The surface this binder covers is built mostly from helices, with a little loop at the edge, and it mixes aromatic and aliphatic side chains with several charged ones. It belongs to a bacterial SGNH hydrolase-type esterase domain-containing protein, and a 64-residue minibinder lays two helices against it. Every structure and binding outcome here is computed, and none is measured.

Target sequence: MKKKPLFVIGDSISMHYGPYLKEMLKDKCGYSRIKGNGEDSINVLKFVQNNKNKLLRHDIILFNCGLHDIKLNKGKTEKQVPIKQYEKNLKEILSELKKAGIVIWVRITPVDDKRHNRIVKDFSRFNKDVLTYNRVADKVMAENKIQTIDLYKFTKNLGNNLFCDHVHFKSEIRKLQAAYIAGRIGKIL

Starting binder: GLTKKTKELFAKALKFVDDEAAAEIAAVPGGDKKLIKKIKRDAKLQKAIMTKNQYDIAELEDRQ

Modelled complex:
Amino acid sequence: MKKKPLFVIGDSISMHYGPYLKEMLKDKCGYSRIKGNGEDSINVLKFVQNNKNKLLRHDIILFNCGLHDIKLNKGKTEKQVPIKQYEKNLKEILSELKKAGIVIWVRITPVDDKRHNRIVKDFSRFNKDVLTYNRVADKVMAENKIQTIDLYKFTKNLGNNLFCDHVHFKSEIRKLQAAYIAGRIGKIL
Amino acid sequence: GLTKKTKELFAKALKFVDDEAAAEIAAVPGGDKKLIKKIKRDAKLQKAIMTKNQYDIAELEDRQ
Repeated sequence: MKKKPLFVIGDSISMHYGPYLKEMLKDKCGYSRIKGNGEDSINVLKFVQNNKNKLLRHDIILFNCGLHDIKLNKGKTEKQVPIKQYEKNLKEILSELKKAGIVIWVRITPVDDKRHNRIVKDFSRFNKDVLTYNRVADKVMAENKIQTIDLYKFTKNLGNNLFCDHVHFKSEIRKLQAAYIAGRIGKIL
Repeated sequence: GLTKKTKELFAKALKFVDDEAAAEIAAVPGGDKKLIKKIKRDAKLQKAIMTKNQYDIAELEDRQ
């Protein structure tokens, strides 16, 4: 059976679970990803628009954005990407991705407000915004019949000792995230 | 293999898959038995994939 080409678009969270996911799927999928950090939905939209032909050659596209969008940068009164623009960007991203293979959305992962904002001073994040942006993304994905991997609830379910810095997860959490995602992908192969 | 702490976390991960399946079953219109059976099979498959991959990664890391 020929391996199904899989393409991953995501930020540092996907960069972290990515090597484990690649290893777990090595017999089933040809794994590729966006070079570097996908960052916010503006950058993801730009990437998708500039890489249409590459993306069309993939059977499965796994994508996420949002942790950069919700940054409240020092001196600013709005999120890096305000929620209405985030919603618009997701719709435009999906209009392009749906031309390719199966598209799967990965929900934004939790933020620990106190931990995050104690460690990082040049911007803040709040889990309240993760919830709000995930809710908007859920609506967009449902309207477009896009499968969703609930990495938010999955990760939160693992307990209270999740993070190795302001926003990134410990190695054991990354492996579990990868296993969960691999299991969700494995069901559709 | 897996440490005691990792096994505890993995048990939570597997329970989450079961909880997702239970919620999905509860939402099935009219209790459609074919759909419920499919949801149960899919959850078992997902957990099997997760288990194999978790132990394969642990074995790979032990060899390095």

At the outset, the binder's first helix lies along target F154, L158, L176 and Y180, while its second runs from target K187 past A179 toward Y20, E23 and K175. Mutations are always in the binder, and each mutant is compared with the parent, the best design up to that point.

How would you classify the predicted effect of Q54R on affinity: enhancing, neutral or detrimental? Neutral. Q54, in the second helix, only grazes target K175, L176 and A179, and arginine finds no lasting partner. Binder L9 and I49 pick up contacts, while I57 trades its packing on target Y20 and E23 for a backbone hydrogen bond to K175. Little seems to be at stake at position 54, and the parent stays.

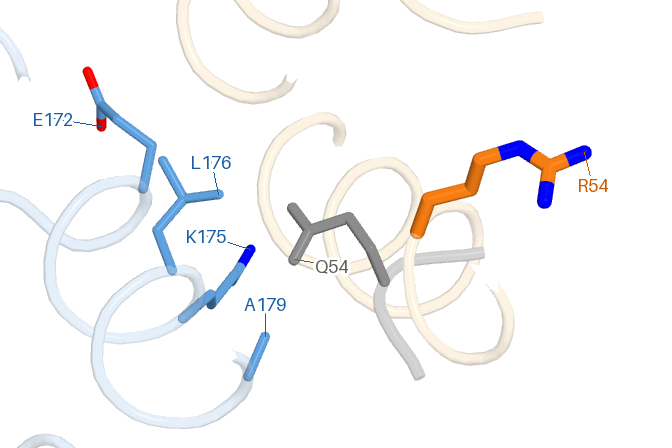
Q54R beside target E172, K175, L176 and A179, with the old side chain in gray, the new one in orange and target residues in blue. Throughout, dashed lines are the polar contacts of just the one model drawn; the text goes by what most predictions agree on, which may be fewer bonds.

Can F16Q out-bind the parent? No, it is predicted to fall short. In the first helix, the F16 ring rests against target K153, F154, N157 and Y180. Glutamine still touches F154 and N157, even hydrogen bonding to the backbone of the first and to the second, but it leaves K153 and Y180. Binder K12 also loses its backbone hydrogen bond to target N157. The new polar bonds apparently cannot repay the loss of a broad nonpolar face, so F16 is kept.

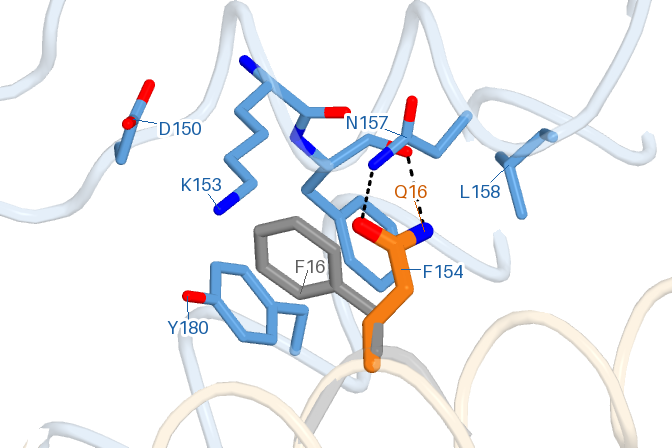
F16Q among target K153, F154, N157, L158 and Y180.

Would F10L+K15Q be expected to raise or lower binding? Raise it, most likely. Both mutations are in the first helix. Leucine sits against target L176 as phenylalanine did, and neither residue at position 15 holds a contact. The gains come in the second helix, where M50 reaches target F154 and Q54 settles against K175, hydrogen bonding to its backbone. A smaller residue at 10 may let the helices seat better, but the two mutations cannot be credited separately. This mutant becomes the parent.

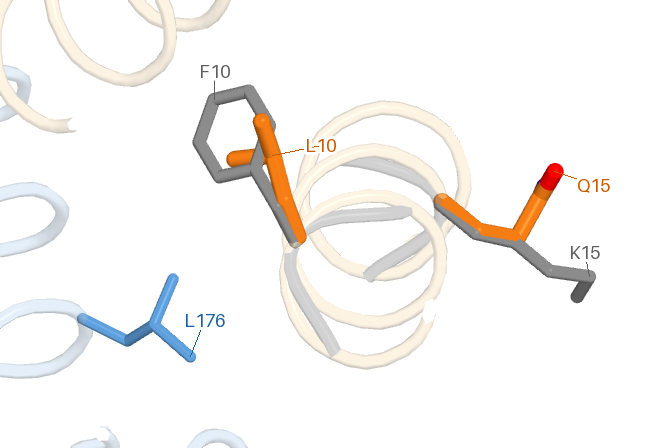
F10L+K15Q, shown with target L176.

How does predicted binding shift, if at all, with F16R+E61R? It shifts sharply downward. R16 keeps three of the ring's neighbors but loses target Y180. Near the end of the second helix, E61 had formed a salt bridge with target K175, and R61 puts a positive charge there instead. Binder Q46 gains a hydrogen bond to the target's Y180 backbone. Lost aromatic packing and charge repulsion could both contribute to the drop, and neither mutation is kept.

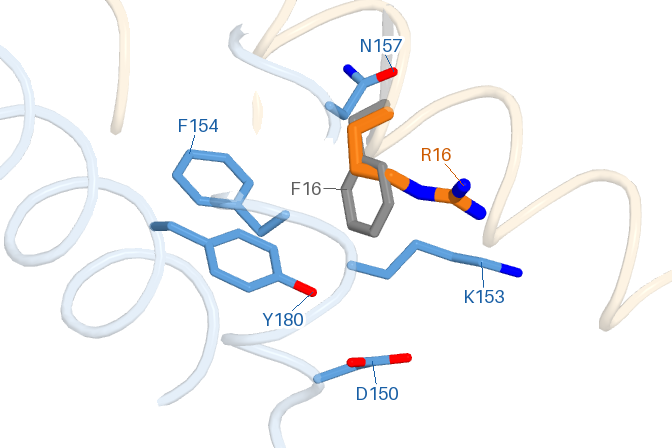
F16R near target D150, K153, F154, N157 and Y180.

Is I57W likely to gain or lose affinity? It is predicted to lose. Tryptophan meets the same target residues as the second helix's isoleucine: Y20, E23 and K175. Elsewhere, however, binder T6 loses its hydrogen bond to target E172, Q54 loses its bond to the K175 backbone, and binder E20 no longer rests on target Y180. The bulky ring may nudge the whole binder out of place. I57 stays.

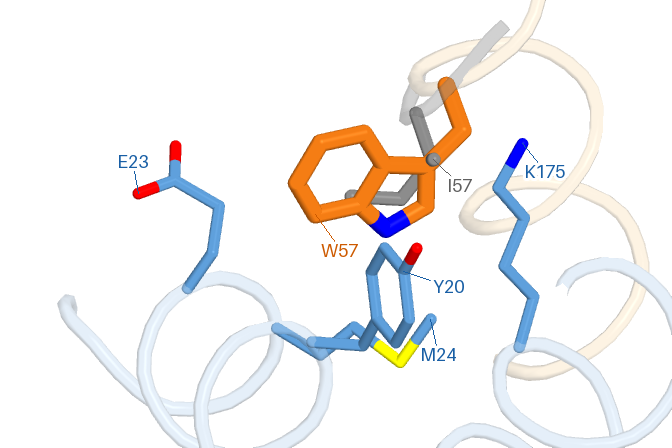
I57W with target Y20, E23, M24 and K175.

Suppose a colleague thinks N53M binds more poorly than the parent: do the predictions agree? No, binding is comparable. Asparagine and methionine both lean from the second helix onto target M24, and nothing else changes. Pairing two methionines looks like an easy hydrophobic gain, but the longer side chain reaches no new partner. The parent is unchanged.

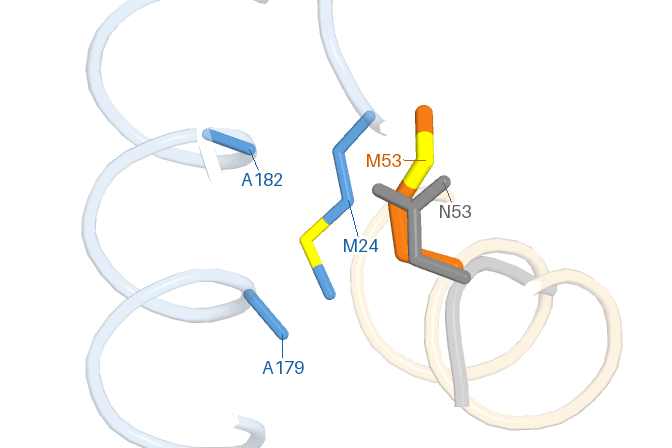
N53M next to target M24, A179 and A182.

Is the modelled effect of M50G enhancing, neutral or detrimental? Neutral. M50, midway along the second helix, covers target F154, A179 and Y180, whereas glycine hardly reaches A179. Binder V17, Q46 and I49 each shed a packing contact too, although Q46 gains a hydrogen bond to target K187. The contacts do not readily explain why so much loss is tolerated. With no advantage, the mutant is set aside.

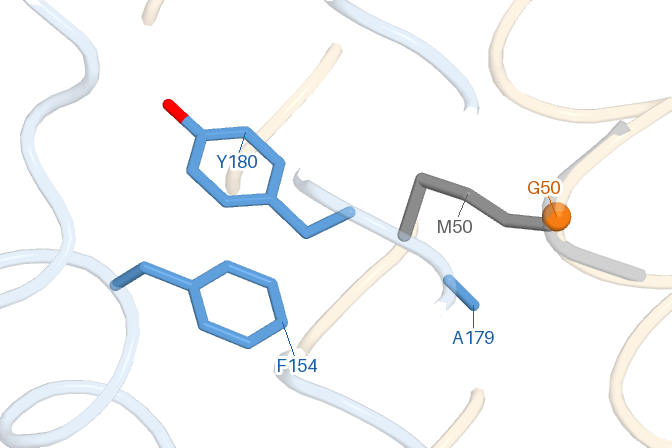
M50G facing target F154, A179 and Y180.

Can Q54Y+E61W out-bind the parent? No, the prediction is a tie. Tyrosine keeps the packing on target K175 and L176 but gives up the backbone hydrogen bond. Tryptophan exchanges the K175 salt bridge for contact with target P19 and Y20. Binder Q46 gains a bond to target K187, and T6 loses its bond to E172. New packing may offset the lost polar contacts, and the salt bridge is evidently dispensable in this combination. The parent stands.

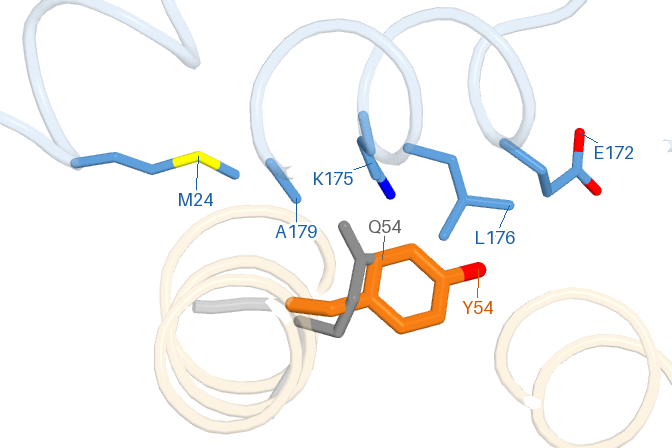
Q54Y beside target M24, E172, K175, L176 and A179.

Relative to the parent, should M50E+L60I raise or lower binding? Lower it, most likely, and by a lot. The mutant has no reliably predicted placement, so its contacts cannot be read. In the parent, M50 lies on target F154, A179 and Y180, and L60, late in the same helix, touches E23. Since glycine is tolerated at 50, burying a charge is a likelier problem than losing methionine, though L60I may share the blame. Both are discarded.

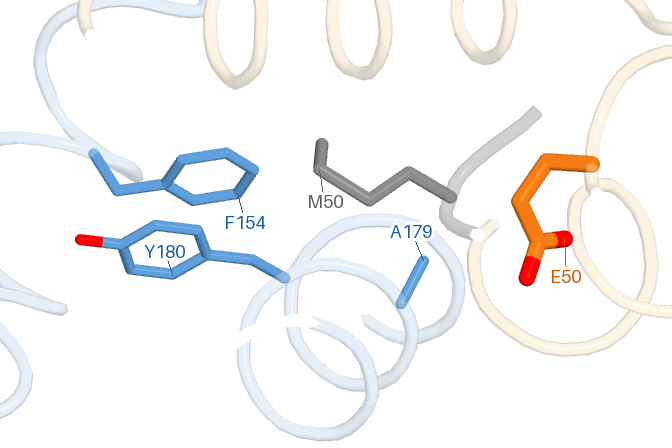
M50E laid onto the parent's pose, with target F154, A179 and Y180.

Which way, if any, does K12F+D42S move predicted binding? Far downward. Again no dependable bound arrangement emerges. In the parent, K12 of the first helix lies against target L158 and makes a backbone hydrogen bond to N157, while D42 of the second touches K187. A rigid ring may fit poorly where flexible lysine lay, or losing an acid near a target lysine may hurt. The cause remains open, and the parent stays.

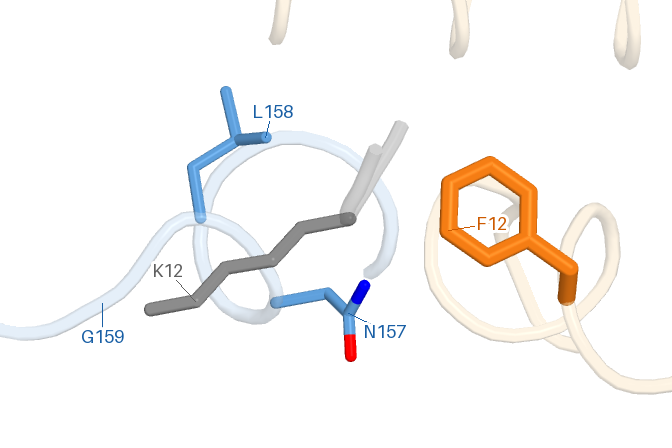
K12F laid onto the parent's pose, with target N157, L158 and G159.

Would you expect N53F+I57E to gain or lose affinity? It is likely to lose. F53 touches target M24 just as asparagine did. E57 retains only target K175, leaving Y20 and E23. Binder T6 loses its bond to target E172 and Q54 its packing on K175, while Q46 gains a bond to the Y180 backbone. Replacing a hydrophobic residue with an acid near target E23 is a plausible cause, but it is not tested alone. Neither mutation carries forward.

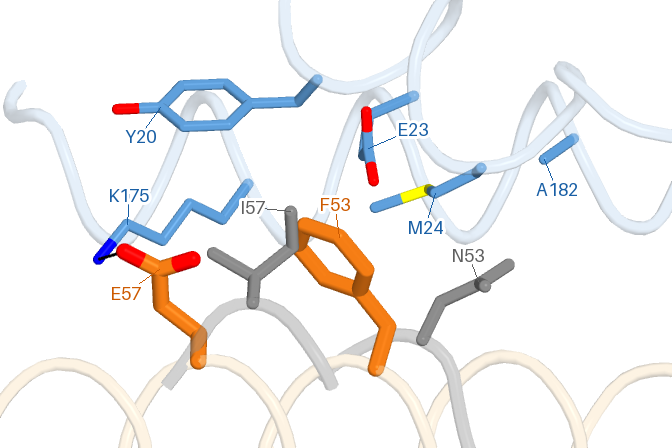
N53F+I57E among target Y20, E23, M24, K175 and A182.

Is it true that Q46Y+Q54S binds more poorly than the parent? No, predicted binding is comparable. In the second helix, tyrosine covers target G183, R184 and K187 as glutamine did. Serine loses the hold on target K175 and just brushes L176 and A179. Binder E20 trades packing on target Y180 for a salt bridge to R184, and D42 forms one to K187, though binder K38 also nears that positive charge. These changes appear to balance, and the parent remains.

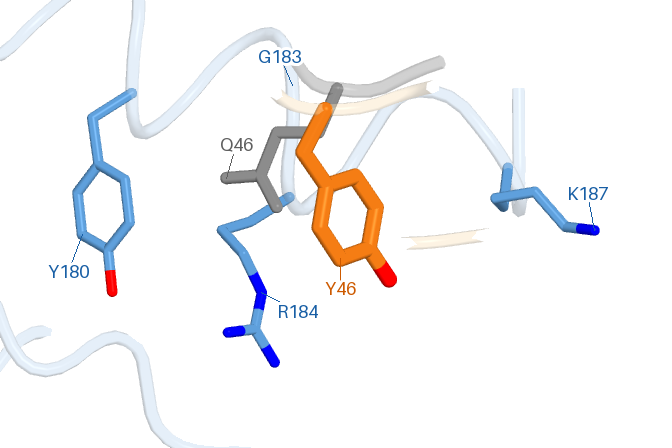
Q46Y over target Y180, G183, R184 and K187.

Would you call L9K+L60F enhancing, neutral or detrimental? Detrimental, by prediction. L9, in the first helix, nestles among the target's hydrophobic L158, I173 and L176. Lysine touches E172, I173 and L176 and hydrogen bonds to the backbone of L158 and N160, but it brings a charge into a greasy spot. F60 loses leucine's contact with target E23. Either change could account for the decline, and both leucines are kept.

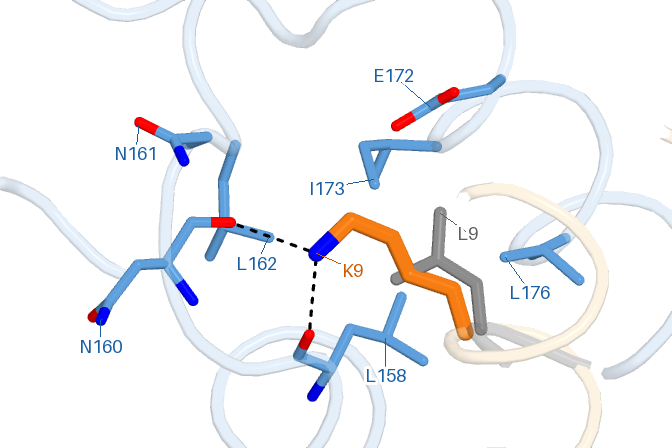
L9K with target L158, N160, E172, I173 and L176.

Can N53G out-bind the parent? Yes, it is predicted to. Glycine nearly abandons target M24, yet further back along the helix I49 gains target A182, L45 meets K187, and Q46 hydrogen bonds to K187, while D42 lets go of it. Glycine usually costs helix stability, but here removing the side chain may let the helix settle closer. That would fit the lack of benefit from methionine at this position. N53G joins F10L+K15Q in the new parent.

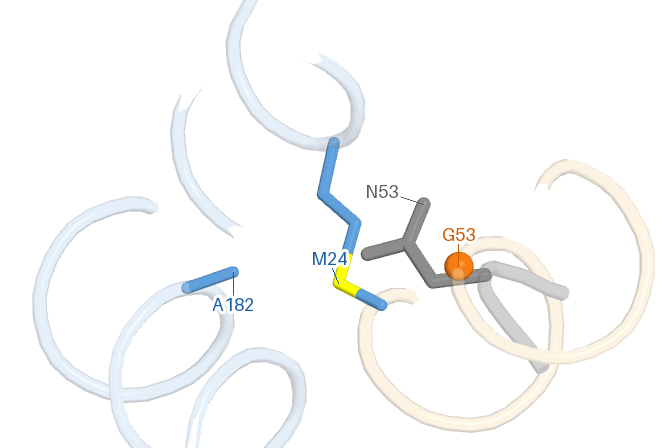
N53G opposite target M24 and A182.

Is M50Q expected to raise or lower binding? Neither; it would likely leave binding unchanged. Glutamine lies on target A179 and Y180, as methionine does in this parent, and only the contact between binder V17 and target Y180 disappears. Glutamine resembles glutamate in shape but is uncharged, which supports, without proving, the idea that charge is the trouble in M50E+L60I. M50 stays.

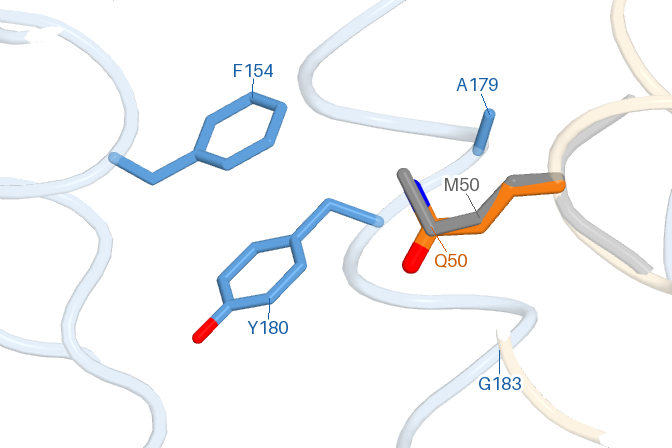
M50Q beside target F154, A179, Y180 and G183.

How does modelled binding shift, if at all, with E20R? It doesn't shift appreciably. Binder E20, in the first helix, touches and hydrogen bonds to target Y180. Arginine gives up both interactions and sits near the like charge of target R184. Binder D42 regains target K187 as Q46 loses its bond there. The contacts would suggest a loss, so they do not explain the tie, although an exposed edge position may simply matter little. The parent is retained.

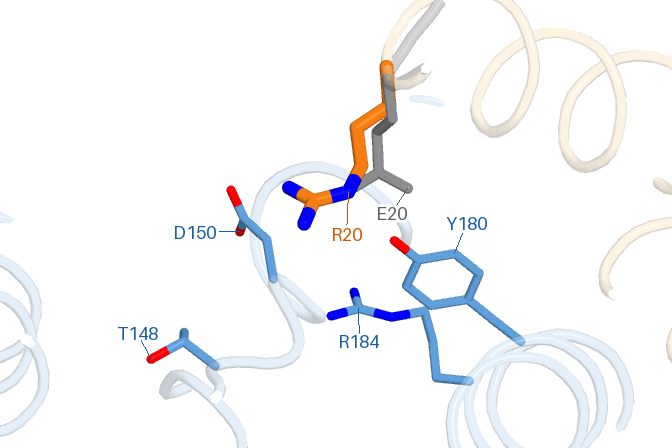
E20R near target T148, D150, Y180 and R184.

The best design overall is therefore F10L+K15Q+N53G. It is predicted to bind far better than the starting binder, with a confidently modelled interface.

Final binder: GLTKKTKELLAKALQFVDDEAAAEIAAVPGGDKKLIKKIKRDAKLQKAIMTKGQYDIAELEDRQ

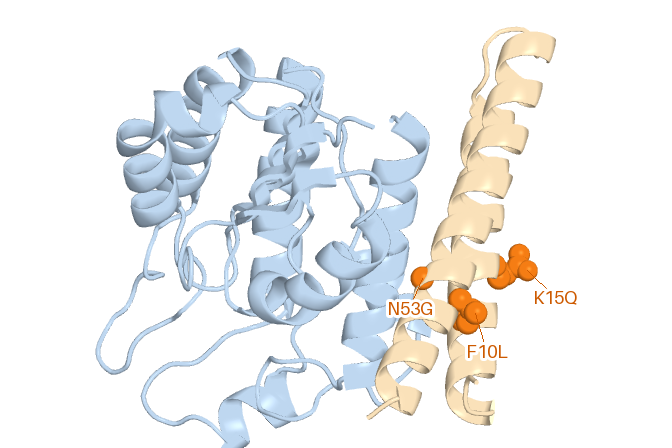
The whole final complex, with the target in pale blue, the binder in pale orange and side chains that differ from the start as orange spheres.

What, then, does this target want? On the binder's first helix, the predictions favor a broad nonpolar ring at 16, against target F154 and Y180, and leucines at 9 and 10 beside target L176, though the evidence for the leucines comes from paired mutations. On the second helix, they favor a medium-sized hydrophobic residue at 57, by target Y20, E23 and K175, and glycine at 53, opposite M24. Binder A13, V17, L45 and I49 also pack in the final interface, but their preferences are untested.

Binder positions 20, 46 and 54 appear forgiving, and 50 accepts the uncharged replacements tried. The predictions argue against glutamine at 16 and tryptophan at 57. Less certainly, because each comes with a second mutation, they argue against a charge at 9, 16, 50 or 57, a positive residue at 61 facing target K175, and the pair K12F+D42S. Overall, they favor snug, uncrowded nonpolar packing over extra bulk or hydrogen bonds gained at its expense.